The target is the antitoxin component of a toxin-antitoxin system.

Target sequence: MNDIVINKIQSIQRCIERARQEYRSDPDGFAVNHTLQDAAVLNVLRACEQAIDLANHVIHTYKMGIPTASTESFDLLLAKHVIDVALSEKLKQMVHFRNIVIHQYQRMDIEIVTSVIVSGLDDLVQFGDRVKEFIGER

Starting nanobody, numbered sequentially along the chain: QVQLVESGGGLVQPGGSLRLSCAASGFTVSNYFMIWVRQAPGKGPEWIAYIWNDAAKNRDDSTKGRFTISRDNAKNTLYLQMTSLKPEDTALYYCARFDFAENSPGYRGPGTQVTVSS

Co-folded model of the target and the binder:
């Protein structure tokens, strides 16, 4: 098992759990508590960055091409059957989310941010599982 | 091409029920953040419910417990089940697909009118 891959998968999982813990500490007050929002969003950003880093590591290790943008990384993984079309579309949406919130998440409706924390981050878990499956077949 | 078409609106008495449908084509609804929005005369758009993956949520306290968003993946269709309707629920209802690249509802349908009146 590739230690770099496993370490990145574990980092994604840790960041997701931390983001959800911040939300779960006060779900009713999350929408008005900017300290909780900042902490949760930081961990969402870290999870997204680790997922992009994982994708690029796999692309490099297995010589799948040279992506010119983070969303293109998932197109390369789709072309090599690491992920399917449904997951590729979902991961590209998460990269777009990261691009918006990396500077100011307040420009985004808080219900959208909450939905990413509660539900959208599951796509990154699925990504880690698919990479683990791909590596295990090699 | 991406298209959303709502149906199921109409005139209904207070206390009545309606089920709105949003038929999607050109994309798979289960892959996207989908929302129901309503716009009453003279008011701005109001985001009332959403569904992403299998998590559905009412956003508006005034519709909580009365409206339920759901999705049928086999029919590629989004639903809004409305019960205990009030005159205040009179509005144009439309569904939308949120686009994270543009931070906006990038695609929406023309809507279906719901009128609650005795």
């Amino acid at each position: 098992m590739n230690d770099i891959v496993i370490n990145k998968i574990q980092s994604i999982q840790r960041c997701i759990e931390r983001a959800r813990q911040e939300y779960r500490s006060d779900p009713d007050g999350f929408a008005v508590n900017h300290t909780l929002q900042d902490a949760a969003v930081l961990n969402v950003l870290r999870a997204c960055e680790q997922a992009i880093d994982l994708a690029n590591h796999v692309i490099h290790t297995y010589k799948m091409g040279i992506p010119t943008a983070s969303t293109e990384s998932f197109d390369l993984l789709l072309a090599k059957h690491v992920i399917d079309v449904a997951l590729s579309e979902k991961l590209k949406q998460m990269v777009h989310f990261r691009n918006i919130v990396i500077h100011q998440y307040q420009r985004m409706d808080i219900e959208i941010v909450t939905s990413v924390i509660v539900s959208g981050l599951d796509d990154l878990v699925q990504f880690g599982d698919r990479v683990k499956e791909f590596i295990g077949e090699r | 091409q991406v298209q959303l078409v709502e149906s199921g609106g109409g005139l209904v008495q207070p206390g009545g029920s309606l089920r709105l449908s949003c038929a999607a084509s050109g994309f798979t609804v289960s892959n996207y953040f989908m929302i129901w929005v309503r716009q009453a005369p003279g008011k701005g758009p109001e985001w009332i419910a959403y569904i992403w993956n299998d998590a559905a949520k009412n956003r508006d306290d005034s519709t909580k417990g009365r409206f339920t968003i759901s999705r049928d993946n086999a029919k590629n269709t989004l639903y809004l089940q409305m019960t205990s309707l009030k005159p205040e629920d009179t509005a144009l209802y439309y569904c939308a697909r949120f686009d994270f690249a543009e931070n906006s509802p990038g695609y929406r349908g023309p809507g279906t009118q719901v009128t609650v009146s005795s």

All structures and changes in binding described here were computed, not measured.

## Round 1: W52I and K57F

The outcome of W52I with K57F, both in CDR2, was a predicted loss of binding. The binder's Trp52 had lain against target Met94, Ser115, Val116 and Gly120, and the smaller Ile52 no longer reached Met94 or Val116. Phe57 traded a salt bridge with target Glu111 for packing against Ser115 and Val118. Nearby, binder Tyr50 lost its hydrogen bonds to the target. Neither substitution could be blamed alone, and the starting design remained the reference, the best design so far.

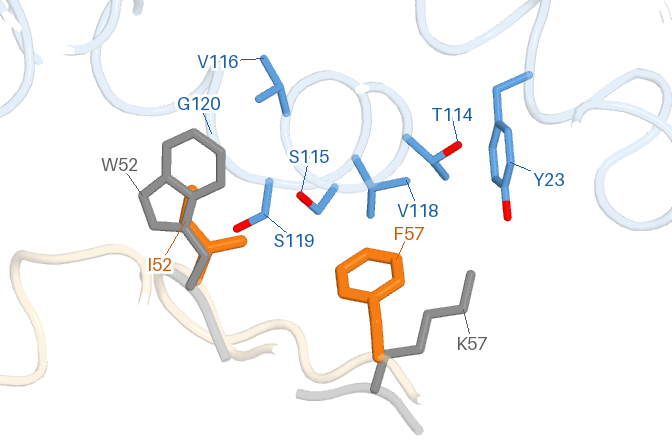
W52I and K57F near target Ser115, Val116, Val118 and Gly120, with old side chains gray, new ones orange and target residues blue. Only one of the repeated predictions is pictured each time, with dashes for its possible hydrogen bonds; the description keeps to bonds found in a majority of the models.

## Round 2: Y50L and N53Y

There was reason to expect that Y50L with N53Y made binding much weaker. In the reference's CDR2, Tyr50 hydrogen-bonded to target Glu111 and Ser115, and Asn53 to the backbone of target Ser119. The variant could not be placed reliably on the target, so no new contacts explained the loss. One possibility was that tyrosine was too bulky for the polar site Asn53 occupied.

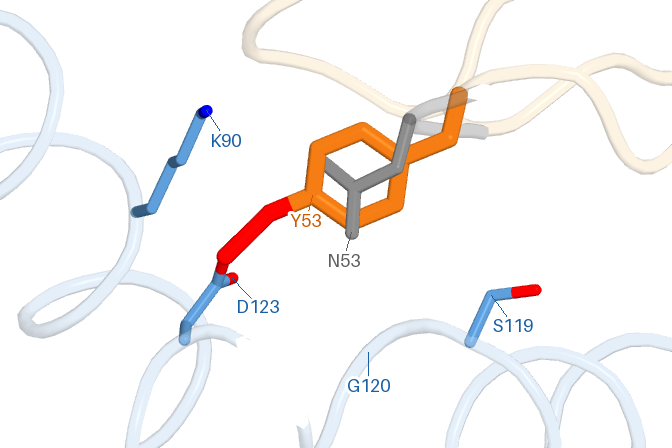
N53Y near target Lys90, Ser119, Gly120 and Asp123.

## Round 3: N31Y, F33L and K57F

Next came N31Y and F33L in CDR1, together with K57F. They helped predicted binding. Tyr31 kept the contact with target Ala86 and extended to Glu89, while Leu33 held target Ile112 but let go of Ser115. Phe57 again exchanged its salt bridge for contact with target Ser115 and Val118. The added aromatic packing may have outweighed the losses, though no single substitution could be credited. All three entered the reference.

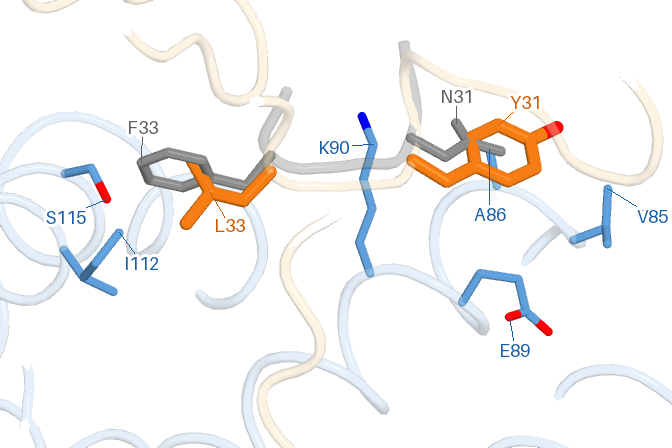
N31Y and F33L near target Ala86, Glu89, Ile112 and Ser115.

## Round 4: W52I

W52I on its own: a probable improvement in modelled binding. Ile52 kept the backbone hydrogen bond to target Ser119 and the contact with Ser115, but shed the rest of the tryptophan's packing, so the contacts did not explain the gain. Ile52 and Phe57 had fared worse together in round 1, without the CDR1 changes, which suggested that their effect depended on the surrounding sequence. W52I was carried forward.

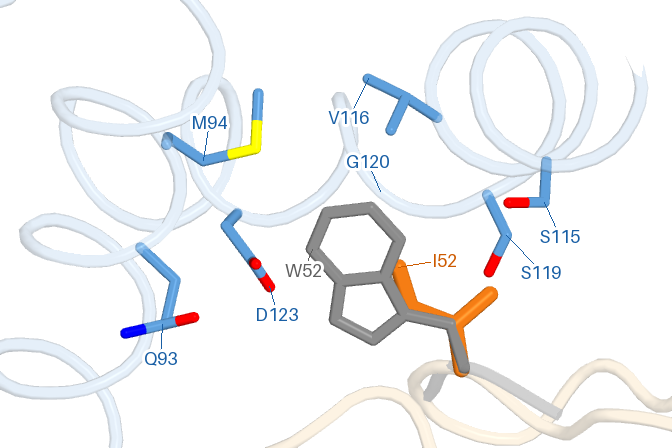
W52I near target Met94, Ser115, Val116, Ser119 and Gly120.

## Round 5: Y50L and P105L

The outcome of Y50L in CDR2 with P105L in CDR3 was a predicted gain in binding. Tyr50 had hydrogen-bonded to target Glu111, whereas Leu50 only grazed target Ile112 and Ser115. Position 105 had no lasting target contact before or after.

Elsewhere some packing was lost, but binder Tyr32 and Trp47 gained hydrogen bonds to target Glu89 and Asp109, respectively, and Ile52 reached target Gly120. The benefit may therefore have been indirect. Both substitutions joined the reference, making N53Y the likelier source of trouble in round 2.

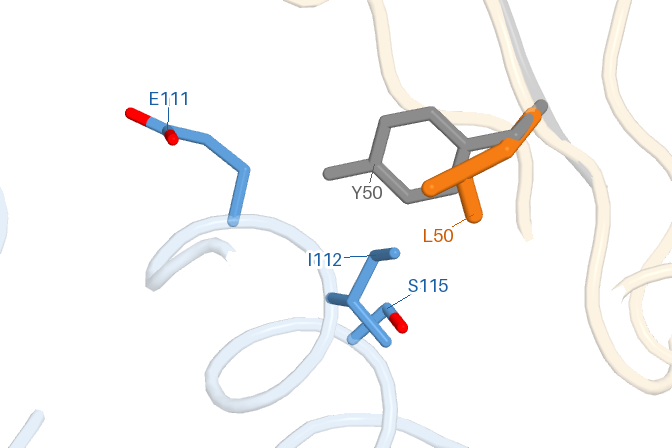
Y50L near target Glu111, Ile112 and Ser115.

## Round 6: A101E

A101E, in CDR3, was expected to make binding weaker. Both alanine and glutamate rested against target His96, so the contacts offered little explanation. Glutamate formed no salt bridge, and may have paid the cost of shedding water from its charge for nothing in return. Ala101 stayed.

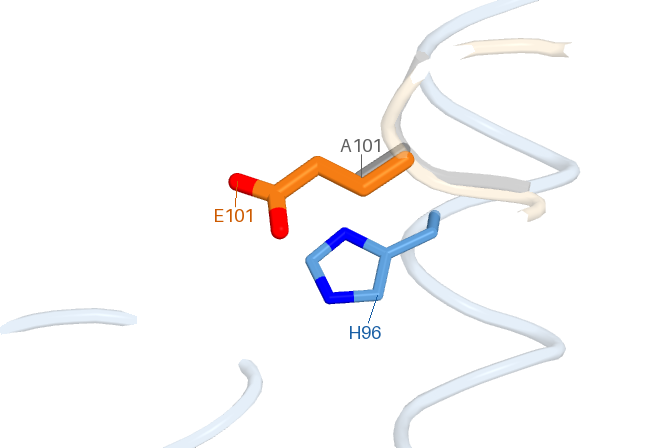
A101E beside target His96.

## Round 7: Y31L, Y32K and F100Y

This round combined Y31L and Y32K in CDR1 with F100Y in CDR3. They hurt predicted binding badly. In the reference, Tyr31 and Tyr32 together covered target Ala86, Glu89 and Gln93, while Phe100 sat in a largely hydrophobic patch formed by target His96, Phe97, Met108, Ile112 and Val116. No dependable bound arrangement emerged for the variant, and with two loops altered the damage could not be traced to one substitution.

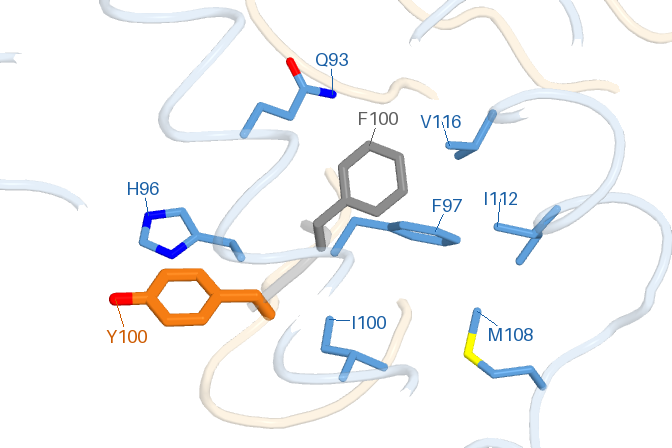
F100Y near target His96, Phe97, Met108, Ile112 and Val116.

## Round 8: I52R, R59N and N103W

I52R, R59N and N103W together: a probable large impairment of modelled binding. In CDR2, Arg52 made new hydrogen bonds and a salt bridge with target Asp123, but Asn59 gave up the salt bridge with target Asp109. In CDR3, Trp103 added packing against target Phe97 and Ile112 while losing the hydrogen bond to the backbone of Arg107. The binder also shifted, and its CDR1 tyrosines lost some packing. Attractive local contacts apparently did not make up for the wider disturbance.

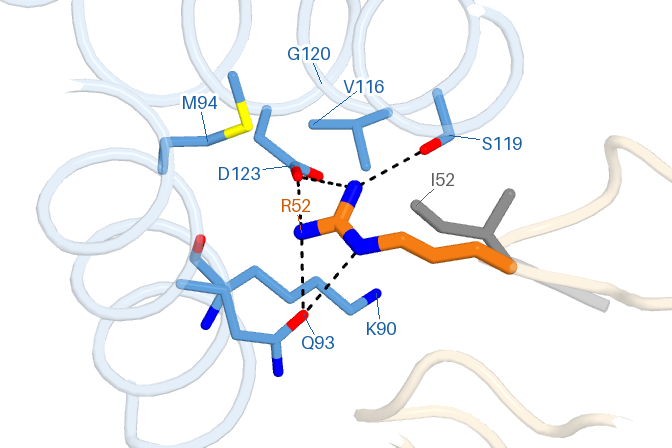
I52R near target Lys90, Gln93, Ser119 and Asp123.

## Round 9: S30R, I52L and N53Q

The outcome of S30R, I52L and N53Q was a large predicted loss of binding. Arg30, in CDR1, found no stable partner, and Leu52 touched target Val116 in place of Gly120. Asn53 had hydrogen-bonded to target Lys90, Asp123 and the backbone of Ser119, but Gln53 kept only the bond to Asp123. Its extra methylene may have carried the amide out of position, although this round did not isolate that effect.

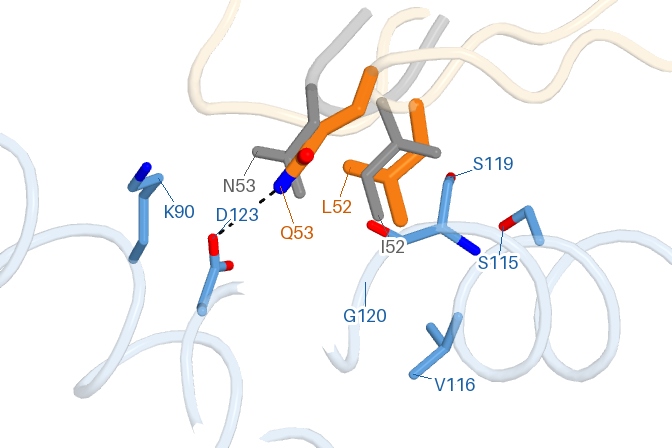
I52L and N53Q near target Lys90, Val116, Ser119 and Asp123.

## Round 10: N103H

There was reason to expect that N103H made binding much weaker. Like asparagine, His103 hydrogen-bonded to the backbone of target Arg107 and touched Met108, but it leaned against Arg107 instead of Ile100. Binder Phe98 also lost contact with target Met108. Keeping the hydrogen bond was thus not enough, perhaps because the ring disturbed the fit of CDR3.

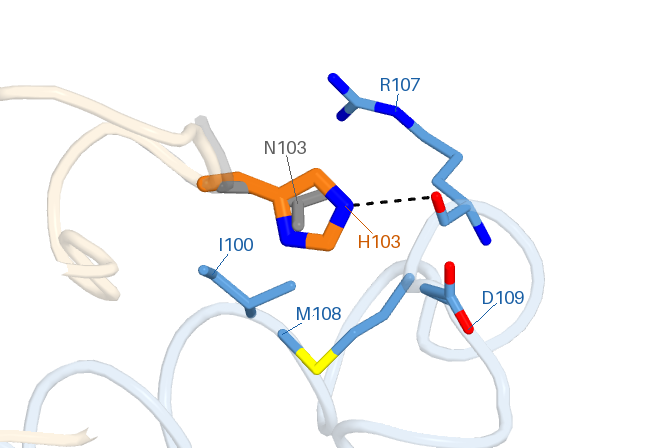
N103H near target Ile100, Arg107 and Met108.

## Round 11: F100L

The next substitution was F100L. It hurt predicted binding severely. Where Phe100 had spanned the target's hydrophobic patch, Leu100 reached only Phe97, and binder Phe98 again came away from target Met108. Hydrophobicity alone seemed insufficient here without the reach and flat face of a ring.

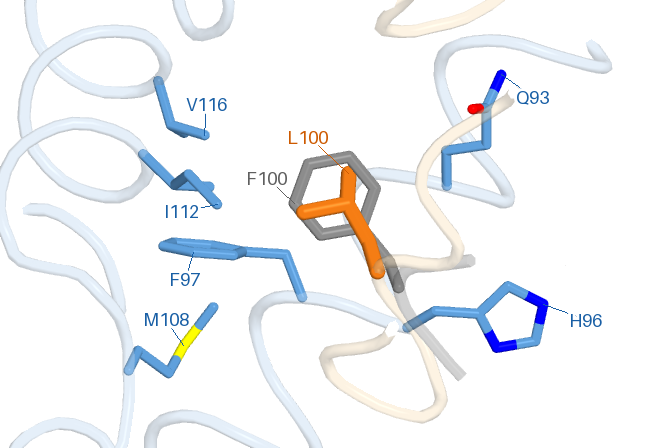
F100L near target His96, Phe97, Met108, Ile112 and Val116.

## Round 12: F100Y

F100Y, this time alone: a probable impairment of computed binding, though milder than with leucine. Tyr100 kept contact with target His96, Phe97 and Val116 and added Gln93, but lost Met108 and Ile112. Its hydroxyl, which is costly to bury without a partner, may have steered the ring away from those nonpolar side chains.

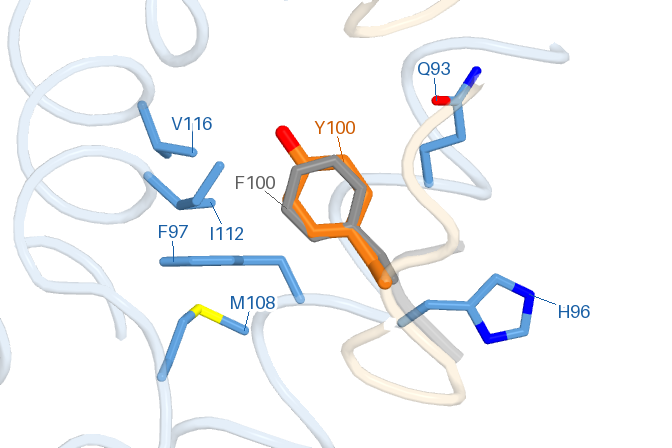
F100Y near target Gln93, His96, Phe97, Met108 and Ile112.

## Round 13: F100S and A101W

The outcome of F100S with A101W was a large loss in predicted binding. The modelled complex was too uncertain for its contacts to be read. Serine presumably left the target's hydrophobic patch uncovered, and a ring at the next binder position, where alanine had touched target His96, did not rescue the design.

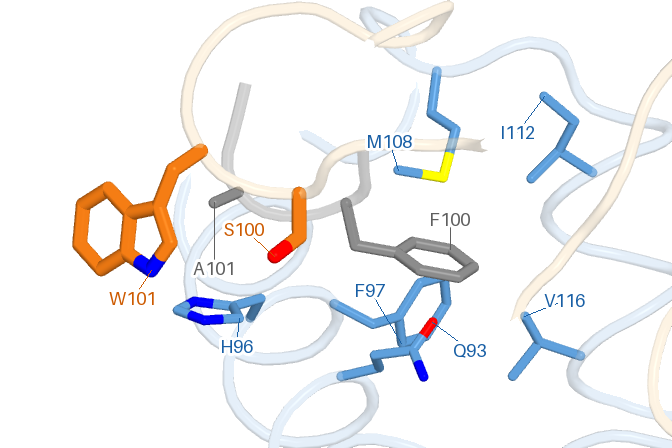
F100S and A101W, laid onto the earlier design's pose, near target His96, Phe97 and Met108.

## Round 14: F57Q and F100W

F57Q with F100W was expected to make binding much weaker. Trp100 retained all of phenylalanine's packing partners and added a hydrogen bond to target Gln93. Gln57 left target Ser115 and Val118 and bonded to the backbone of Glu111. The cause could have been lost packing at position 57, crowding at position 100 or both, and the contacts did not settle it.

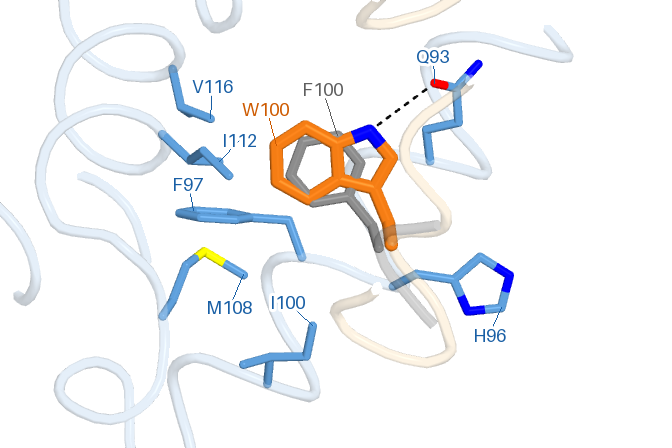
F100W near target Gln93, His96, Phe97, Met108 and Ile112.

## Round 15: F100R

Then came F100R. It greatly hurt predicted binding, and the variant had no trustworthy position on the target. A flexible, charged side chain was probably a poor match for target Phe97, Met108, Ile112 and Val116, which had surrounded the phenyl ring.

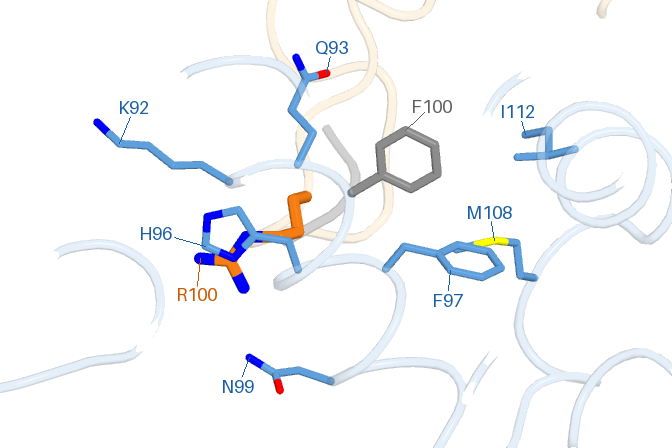
F100R, laid onto the earlier design's pose, near target Gln93, His96, Phe97 and Met108.

## What the target wants from a binder

The best design was the reference set in round 5, carrying N31Y, F33L, Y50L, W52I, K57F and P105L. It was predicted to bind far better than the start, and its interface was modelled with confidence.

Final sequence: QVQLVESGGGLVQPGGSLRLSCAASGFTVSYYLMIWVRQAPGKGPEWIALIINDAAFNRDDSTKGRFTISRDNAKNTLYLQMTSLKPEDTALYYCARFDFAENSLGYRGPGTQVTVSS

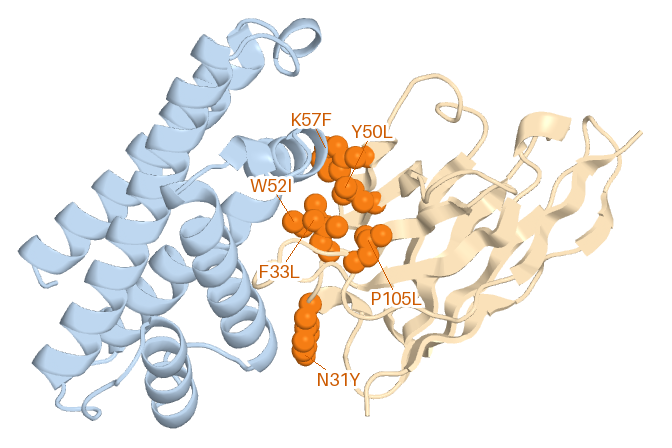
The final complex, with the target pale blue, the binder pale orange and side chains that differ from the start as orange spheres.

The predictions most clearly favored phenylalanine at binder position 100, set against target His96, Phe97, Met108, Ile112 and Val116, with binder Phe98 sharing that patch. Leucine, tyrosine and arginine each did worse as single substitutions. Nearby, they preferred a small alanine to glutamate at 101, and a compact asparagine to histidine at 103.

In CDR2, the favored design placed the hydrophobic Ile52 and Phe57 around target Ser115, with Asn53 supplying a short amide to target Lys90, Ser119 and Asp123, and Arg59 a positive charge for target Asp109. In CDR1, Tyr31 and Tyr32 provided packing and hydrogen bonds along target Ala86, Glu89 and Gln93. Apart from Ile52, these preferences rested on combined substitutions and were less certain.

The predictions argued against adding charge or polarity at the hydrophobic patch and against enlarging the binder's Asn53 or Asn103. They also gave no reason to pursue extra contacts for their own sake, since a smaller side chain could do better when its surroundings suited it.